# Substitutions in an antibody against methionine–tRNA ligase

The target is the tRNA-binding domain of methionine–tRNA ligase from Enterococcus faecalis.

Target sequence: DFDKVELKVAEVIDCKKVKGADKLLQFRLDAGDENHRQILSGIAEFYPDPAALIGKKVVIVANLKPRKMRGQISQGMILSAESPEGKLQIVEAPKEMPNGAGIA

Starting antibody Fv, numbered sequentially along each chain: VH: EVQLVESGGGLVQPGGSLRLSCAASGFTFSEHDMHWVRQAPGKGLEWVSAIDEDGSETYYADSVKGRFTISRDNSKNTLYLQMNSLRAEDTAVYYCARMYVNEKRYRMFIDVWGQGTLVTVSS VL: DIQMTQSPSSLSASVGDRVTITCQASQDIMTFLNWYQQKPGKAPKLLIYDASKLQTGVPSRFSGSGSGTDFTFTISSLQPEDIATYYCQQDQIIPFTFGQGTKVEIK

Computed backbone of the complex, before any changes:
């Protein structure tokens, strides 16, 4: 089961707060697929300026079954690291890594 | 073959109630979100309500919230729409629709519709 | 709510003509855009999902393109059986919303 998890590099194309859901950010991501992905993530309190994430390379779980979050389709999961103190940061990939690159 | 068959439509007075049913066959009903979409005579399509696969989440258009209740019985492969406090503007053909999950493309979308059942709200 | 505006509201074309219908969303919906065909007296039928992907069993004369706010649906060579009303629909955010429809007729 663990060997079936696919991690990919994705570029944040857009990121904004979800209206009516103060804790959710809506990400538009280029993960190297034909079309961009939409991913919802509950990390808004750690990123009060979501636009600052635009252009960053992040790591996603690319092969999750799509699911709904507050009425929107989420097409994956963005990896985050959380410190023992509860500080959270998105896991970033090198800027030069191409979108859709696999991670092992 | 995937089939959705609506029933329970009819003529009802304003303020009245009606319960629609949608019988599903040809697929694993409990693995799919389900939707109701309506179409007033001579008009376009209007989304009404959705329910997730196990019934734990329900969604409603503002025009019906508080009056309509979507539910499902996965043991009977049946979707329901309880319509209360009906108004003339609720007159429409009501369609049951399946939301399909394309895991290869990581997408969900309505792919199959029933034939519809007519609800007429009139004095 | 996301408003979907179709153009034109109706059109009349000859068999073999190229038919183009446009759909504009009131905000960026990426490629969360589907196209449905509804023949008179029938339920809608899915033709295109995810803006450009052809549903299984749908003839290749139907196609879709676009992303963001502007989308195009094309019938490359209109056939008699294509007489119908065509709807775009966004499925990015509930409530899902439809364009007002485009009625296509043969002249």
């Amino acid at each position: 089961d663990f060997d079936k998890v696919e991690l990919k590099v994705a570029e944040v194309i857009d990121c904004k707060k979800v209206k009516g859901a103060d804790k959710l950010l809506q990400f538009r991501l280029d993960a190297g697929d034909e079309n961009h992905r939409q991913i919802l993530s509950g990390i808004a309190e750690f990123y009060p300026d979501p636009a600052a994430l635009i252009g960053k390379k992040v790591v996603i779980v690319a092969n999750l079954k799509p699911r709904k979050m507050r009425g929107q389709i989420s097409q994956g999961m963005i990896l985050s690291a959380e410190s023992p103190e509860g500080k959270l940061q998105i896991v970033e990939a090198p800027k030069e890594m191409p979108n859709g690159a696999g991670i092992a | 073959e995937v089939q959705l068959v609506e029933s329970g439509g009819g003529l009802v007075q304003p303020g009245g109630s009606l319960r629609l049913s949608c019988a599903a066959s040809g697929f694993t009903f409990s693995e799919h979100d389900m939707h109701w979409v309506r179409q007033a005579p001579g008009k376009g399509l209007e989304w009404v309500s959705a329910i997730d696969e196990d019934g734990s989440e329900t969604y409603y258009a503002d025009s019906v919230k508080g009056r309509f209740t979507i539910s499902r019985d996965n043991s009977k492969n049946t979707l329901y729409l309880q319509m209360n406090s009906l108004r003339a503007e609720d007159t429409a053909v009501y369609y049951c629709a399946r939301m399909y999950v394309n895991e290869k493309r990581y997408r969900m979308f309505i792919d199959v519709w029933g034939q519809g059942t007519l609800v007429t709200v009139s004095s | 709510d996301i408003q979907m505006t179709q153009s034109p509201s109706s059109l009349s074309a000859s068999v073999g003509d190229r038919v183009t219908i446009t759909c504009q969303a009131s905000q960026d919906i990426m490629t969360f855009l589907n196209w449905y065909q509804q023949k008179p007296g029938k339920a809608p039928k899915l033709l295109i999902y995810d803006a450009s992907k052809l549903q299984t069993g749908v003839p290749s004369r139907f196609s879709g393109s676009g992303s963001g706010t502007d989308f195009t649906f094309t019938i490359s060579s209109l056939q008699p059986e294509d007489i119908a009303t065509y709807y775009c629909q966004q499925d990015q955010i509930i409530p899902f919303t439809f364009g007002q429809g485009t009625k296509v007729e043969i002249k």

All structures and changes in binding described here are computed predictions, not measurements.

## Heavy R105->T

Heavy R105, in CDR-H3, only grazes the target's E34 and Q75. Does threonine push predicted affinity up or down?

Up, and this design becomes the parent. T105 keeps just a faint contact with Q75, while heavy Y106 gains contact with target P66 and loses its hydrogen bond to the A62 backbone. The contacts offer no clear explanation, though a short, branched side chain may suit the loop better.

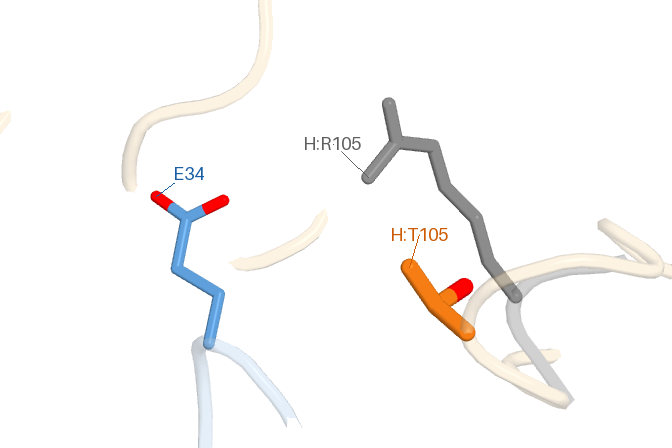
Heavy R105->T near target E34, with the old side chain gray, the new one orange and target residues blue. Each close-up shows one of several predicted models, with close polar atoms joined by dashes; the discussion ignores those that don't recur across predictions.

## Light I94->F

Light I94, in CDR-L3, rests against target K68 and G71, with a backbone-to-backbone hydrogen bond to G71. Is phenylalanine enhancing, neutral or detrimental?

Neutral, by prediction, so the parent stays. F94 makes the same contacts, and its ring apparently adds nothing useful.

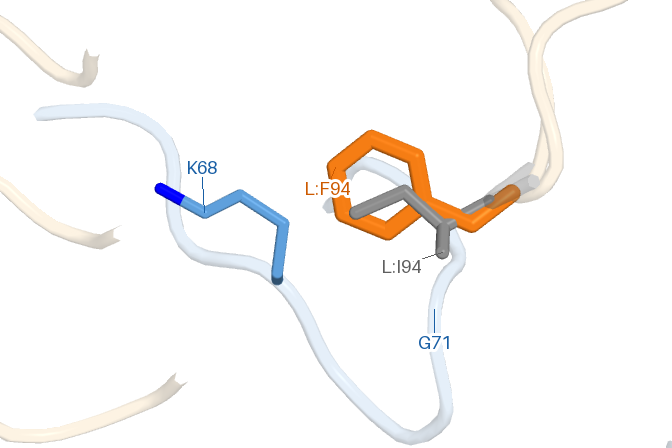
Light I94->F with target K68 and G71.

## Light I94->E

Suppose the same isoleucine, beside target K68 and G71, becomes glutamate. Is binding predicted to drop?

No, it stays about level, and I94 remains. E94 keeps the backbone bond and adds a salt bridge to K68, but heavy Y59 loses contact with that lysine and light Q92 loses its backbone bond to target I73. Gains and losses may cancel.

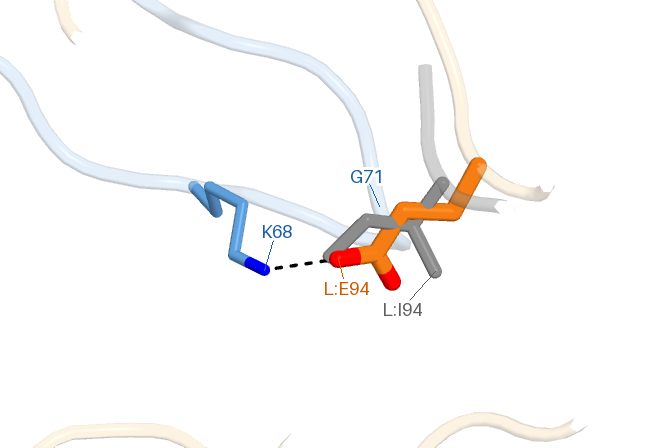
Light I94->E with target K68 and G71.

## Heavy M108->P

Heavy M108, in CDR-H3, lies against target P66 and I73. Would a proline variant bind more poorly than the parent?

No, it is predicted to bind far more strongly and becomes the parent. P108 touches the same hydrophobic residues. Heavy T105 now reaches target D33 and light D50 adds a backbone bond to N35, although heavy Y106 loses its hold on P66 and Q75. Proline restricts the backbone, so it plausibly steadies the loop while fitting this patch compactly.

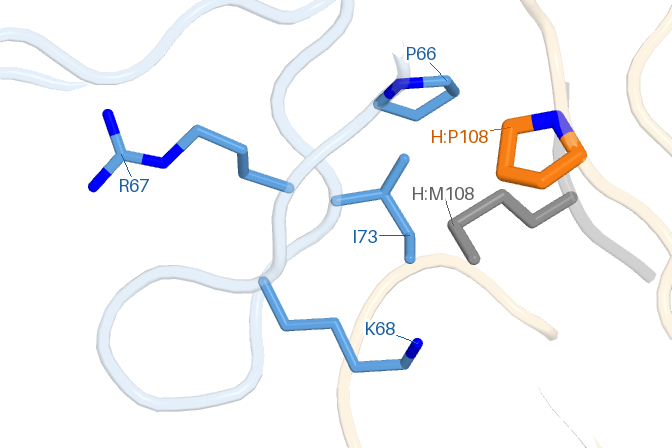
Heavy M108->P with target P66, R67, K68 and I73.

## Heavy Y59->N

Heavy Y59, in CDR-H2, leans on target K68. Which way does asparagine move predicted affinity?

Neither way, it seems, and the parent stands. N59 scarcely reaches K68, and the salt bridges from light D28 to target R28 and light K53 to target E34 disappear. These contacts may contribute little.

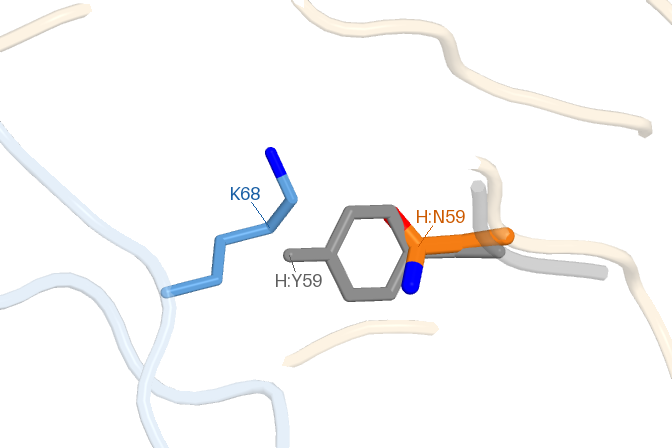
Heavy Y59->N with target K68.

## Heavy M99->E / heavy Y106->R / light F96->Y

In CDR-H3, heavy M99 brushes target K68 and heavy Y106 sits against A62 and N63. Light F96, in CDR-L3, just reaches I73. Together, do these substitutions help, hurt or do nothing?

They help predicted binding, giving a new parent. E99 forms a salt bridge with K68, R106 keeps N63 and hydrogen-bonds to the L64 backbone, and Y96 lightly touches K68 and I73. Heavy K104 also gains a salt bridge to target D33. Better charge pairing is a plausible reason, but no single substitution can take the credit.

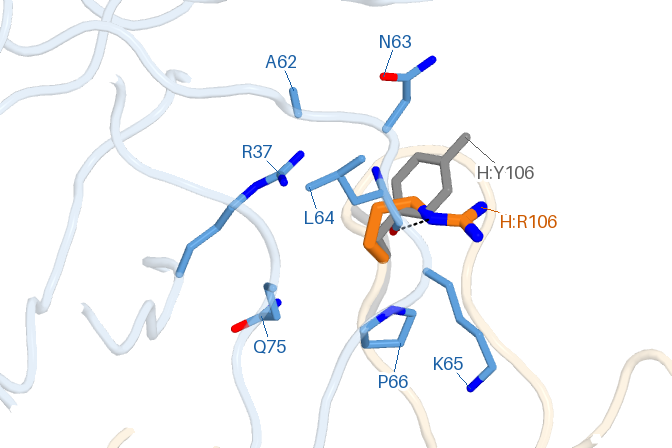
Heavy Y106->R with the target's A62 to P66 stretch, R37 and Q75.

## Heavy T105->R

Heavy T105 now touches target D33, and its backbone hydrogen-bonds to Q75. If arginine returns, is binding predicted to fall?

Yes, so threonine stays. R105 keeps those contacts, reaches N35 and bonds to the H36 backbone, while light K53 loses its packing against E34. Despite the extra reach, arginine trails threonine in both backgrounds, perhaps because a long, flexible side chain is costly to hold still.

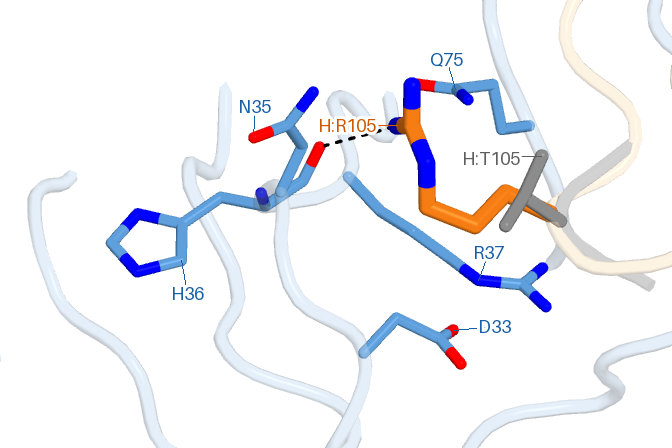
Heavy T105->R with target D33, N35, H36, R37 and Q75.

## Heavy D33->A / heavy R106->K / light I93->V

Heavy D33, in CDR-H1, forms salt bridges with target K65 and K68. Heavy R106 holds N63 and the L64 backbone, and light I93 touches Q72. Does this variant bind more weakly than the parent?

No, predicted binding is comparable, and the parent is kept. A33 makes no steady contact, K106 retains only N63, and V93 still touches Q72. The lost bonds look dispensable, possibly because heavy E99 still pairs with K68, though the substitutions could offset one another.

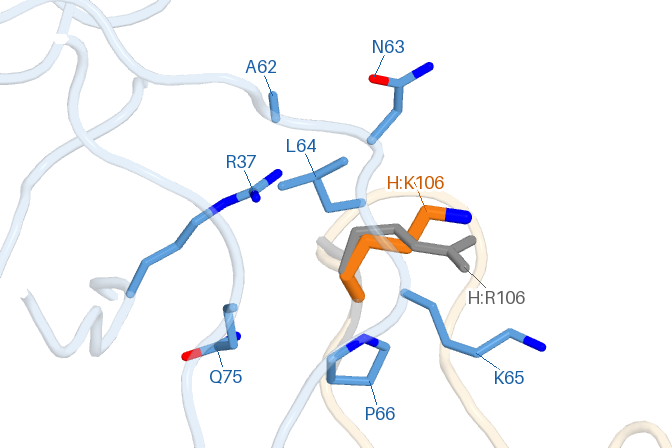
Heavy R106->K with the target's A62 to P66 stretch, R37 and Q75.

## Heavy P108->W / light M30->Q / light T31->L

Heavy P108 sits on target P66 and I73. In CDR-L1, light M30 lies across R28, H36 and Q38, and light T31 meets N35. Does predicted affinity rise or fall?

It falls sharply, and the design is set aside. The model cannot place the antibody with confidence, so the new contacts are unknown. Bulky tryptophan at 108 is a suspect, but the light substitutions could also be responsible.

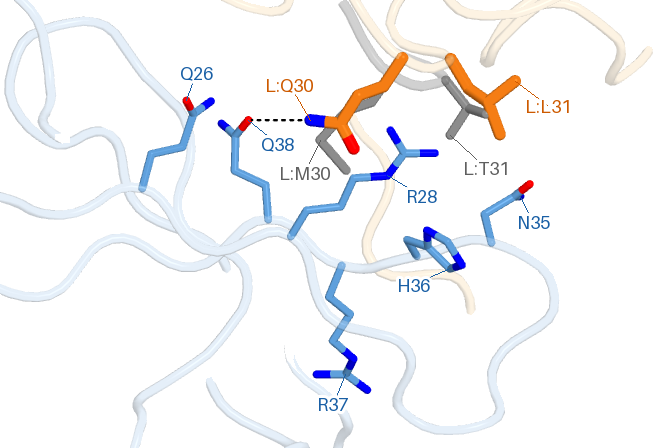
Light M30->Q / T31->L with target Q26, R28 and N35 to Q38.

## Heavy V101->P

Heavy V101, in CDR-H3, nestles against target P66. Is proline here beneficial, neutral or harmful?

Harmful, the prediction says, so valine stays. P101 only skims K65 and P66. New contacts appear elsewhere, but the salt bridges from heavy D33 to target K65 and heavy K104 to target D33 break. Proline probably reshapes the loop and loosens the fit.

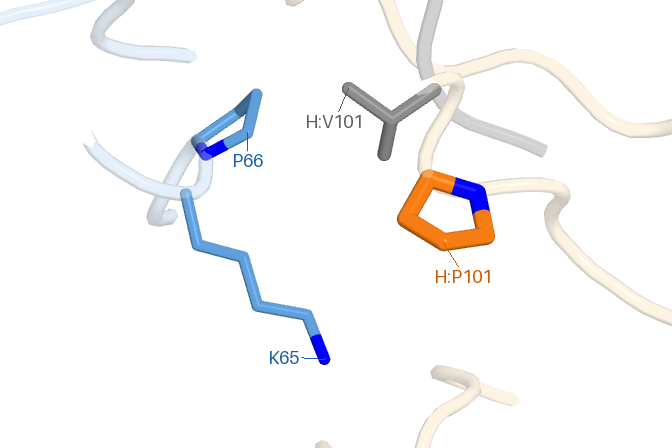
Heavy V101->P with target K65 and P66.

## Light S52->G

Light S52, in CDR-L2, is in marginal contact with target E34 and N35. With glycine, should binding drop?

No, it is predicted to hold level, and the parent is unchanged. G52 has no lasting contact, and light K53 loses its packing against E34. The serine seems peripheral.

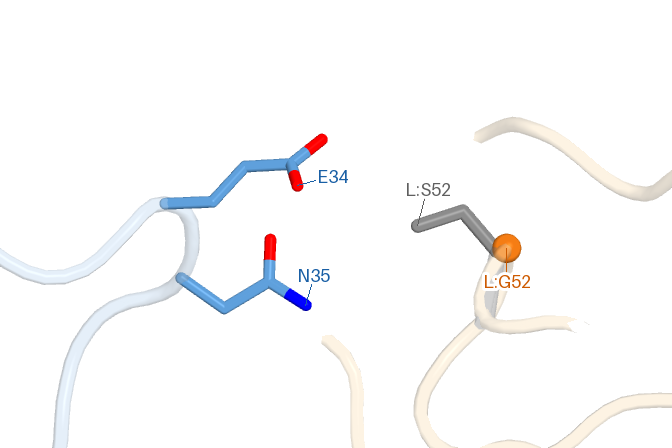
Light S52->G with target E34 and N35.

## Heavy V101->L

Leucine would put a longer side chain where heavy V101 meets target P66. Is this variant the poorer binder?

Yes, by prediction, and valine is retained. L101 still touches P66, but heavy D33 loses its bridge to K65 and light K53 its packing against E34. With proline also worse, the site seems to prefer valine's compact, branched shape.

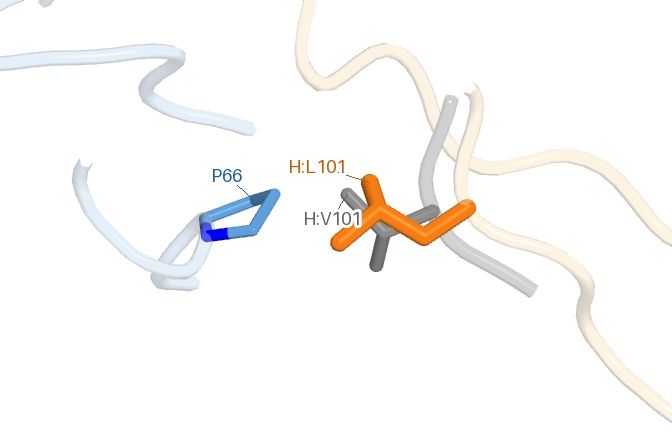
Heavy V101->L with target P66.

## Heavy P108->L

Heavy P108 covers target P66 and I73. Does leucine raise or lower predicted affinity?

It lowers it greatly, so proline stays. L108 touches R67 and K68 as well, but heavy D33 and E53 lose contacts with K65, and heavy Y59 loses its bond to the K68 backbone. Methionine and leucine both trail proline by far, suggesting that compactness or rigidity matters more than hydrophobic surface.

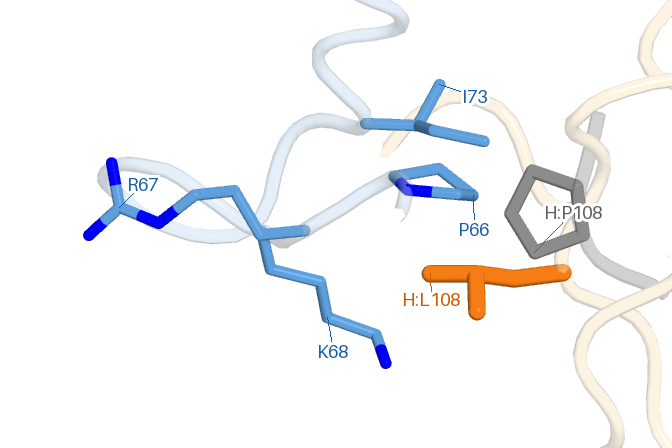
Heavy P108->L with target P66, R67, K68 and I73.

## Heavy T105->Y / light D91->A / light I94->Q

Heavy T105 contacts target D33 and Q75. In CDR-L3, light D91 grazes I73 and light I94 meets K68 and G71. Is the combination favorable, neutral or unfavorable?

Unfavorable in the model, and the parent stands. Y105 bonds to E34 and N35 instead, A91 has no steady contact, and Q94 keeps G71 but loses K68. Heavy-chain contacts with K65 and K68 also slip. Bulk at 105 would fit the arginine results, but the cause is not isolated.

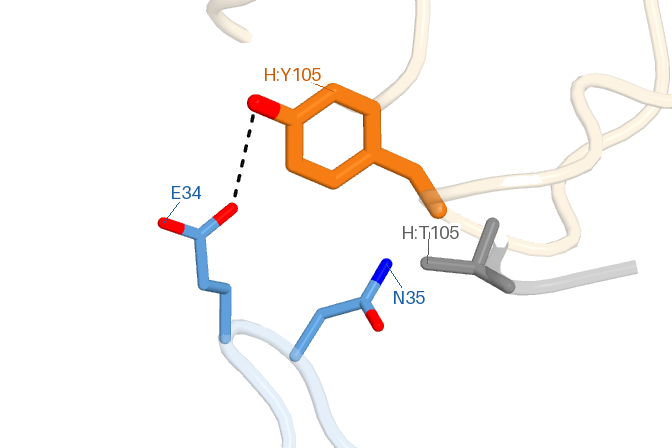
Heavy T105->Y with target E34 and N35, the old binder laid onto the new pose.

## Heavy Y59->F

Heavy Y59 now both rests on target K68 and hydrogen-bonds to its backbone. Without the hydroxyl, is binding expected to weaken?

No, it is predicted to stay about the same, and tyrosine remains. F59 keeps the packing without the bond. Like asparagine, it suggests a tolerant position.

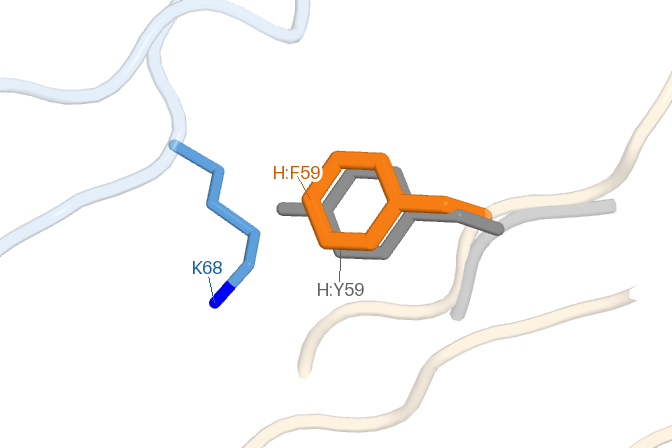
Heavy Y59->F with target K68.

## Light D50->R

Light D50, in CDR-L2, fits against target N35, hydrogen-bonding through both side chain and backbone. Would arginine bind more poorly?

Yes, it is predicted to be far weaker, so aspartate stays. R50 gains a salt bridge to E34 and still hydrogen-bonds to N35, but the close fit and backbone bond vanish, as does heavy K104's bridge to target D33. Arginine is probably too long here, and may repel light K53.

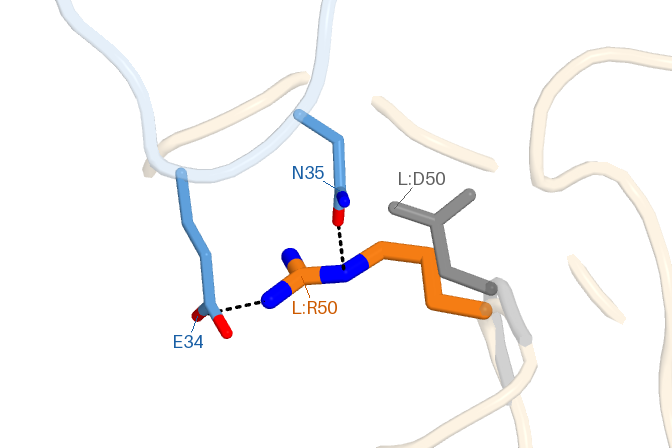
Light D50->R with target E34 and N35.

## What this target wants

The best design carries heavy M99->E / R105->T / Y106->R / M108->P and light F96->Y. Its modelled interface is confident, and it is predicted to bind far better than the start.

Final sequence: VH: EVQLVESGGGLVQPGGSLRLSCAASGFTFSEHDMHWVRQAPGKGLEWVSAIDEDGSETYYADSVKGRFTISRDNSKNTLYLQMNSLRAEDTAVYYCAREYVNEKTRRPFIDVWGQGTLVTVSS VL: DIQMTQSPSSLSASVGDRVTITCQASQDIMTFLNWYQQKPGKAPKLLIYDASKLQTGVPSRFSGSGSGTDFTFTISSLQPEDIATYYCQQDQIIPYTFGQGTKVEIK

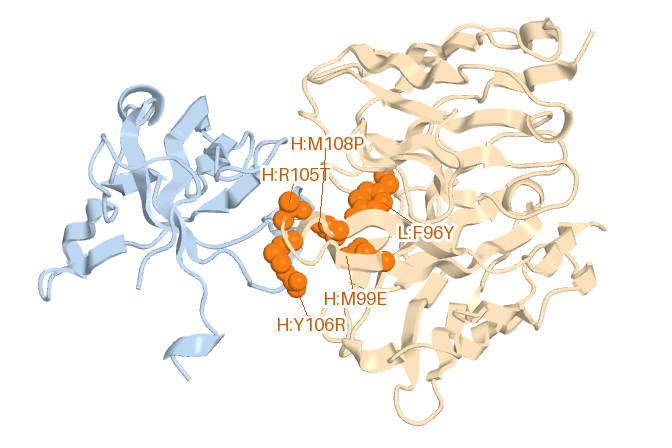
The final complex, target pale blue and binder pale orange, with side chains that differ from the start as orange spheres.

The predictions favor a compact CDR-H3: proline at heavy 108 against target P66 and I73, valine at heavy 101 against P66, and threonine at heavy 105 beside target D33. They also favor aspartate over arginine at light 50, facing N35.

Around these, heavy D33, E53 and E99 pair with target K65 and K68, while heavy K104 and light K53 pair with target D33 and E34, though not every bridge seems necessary. Light M30, F32 and Q92 cover the area around target Q38, but were never varied alone. Heavy 59 and light 52 and 94 tolerate the substitutions tried.

The predictions argue against longer side chains at heavy 101, 105 and 108, and against proline at heavy 101. On this target, an added contact or salt bridge is not enough to expect tighter binding.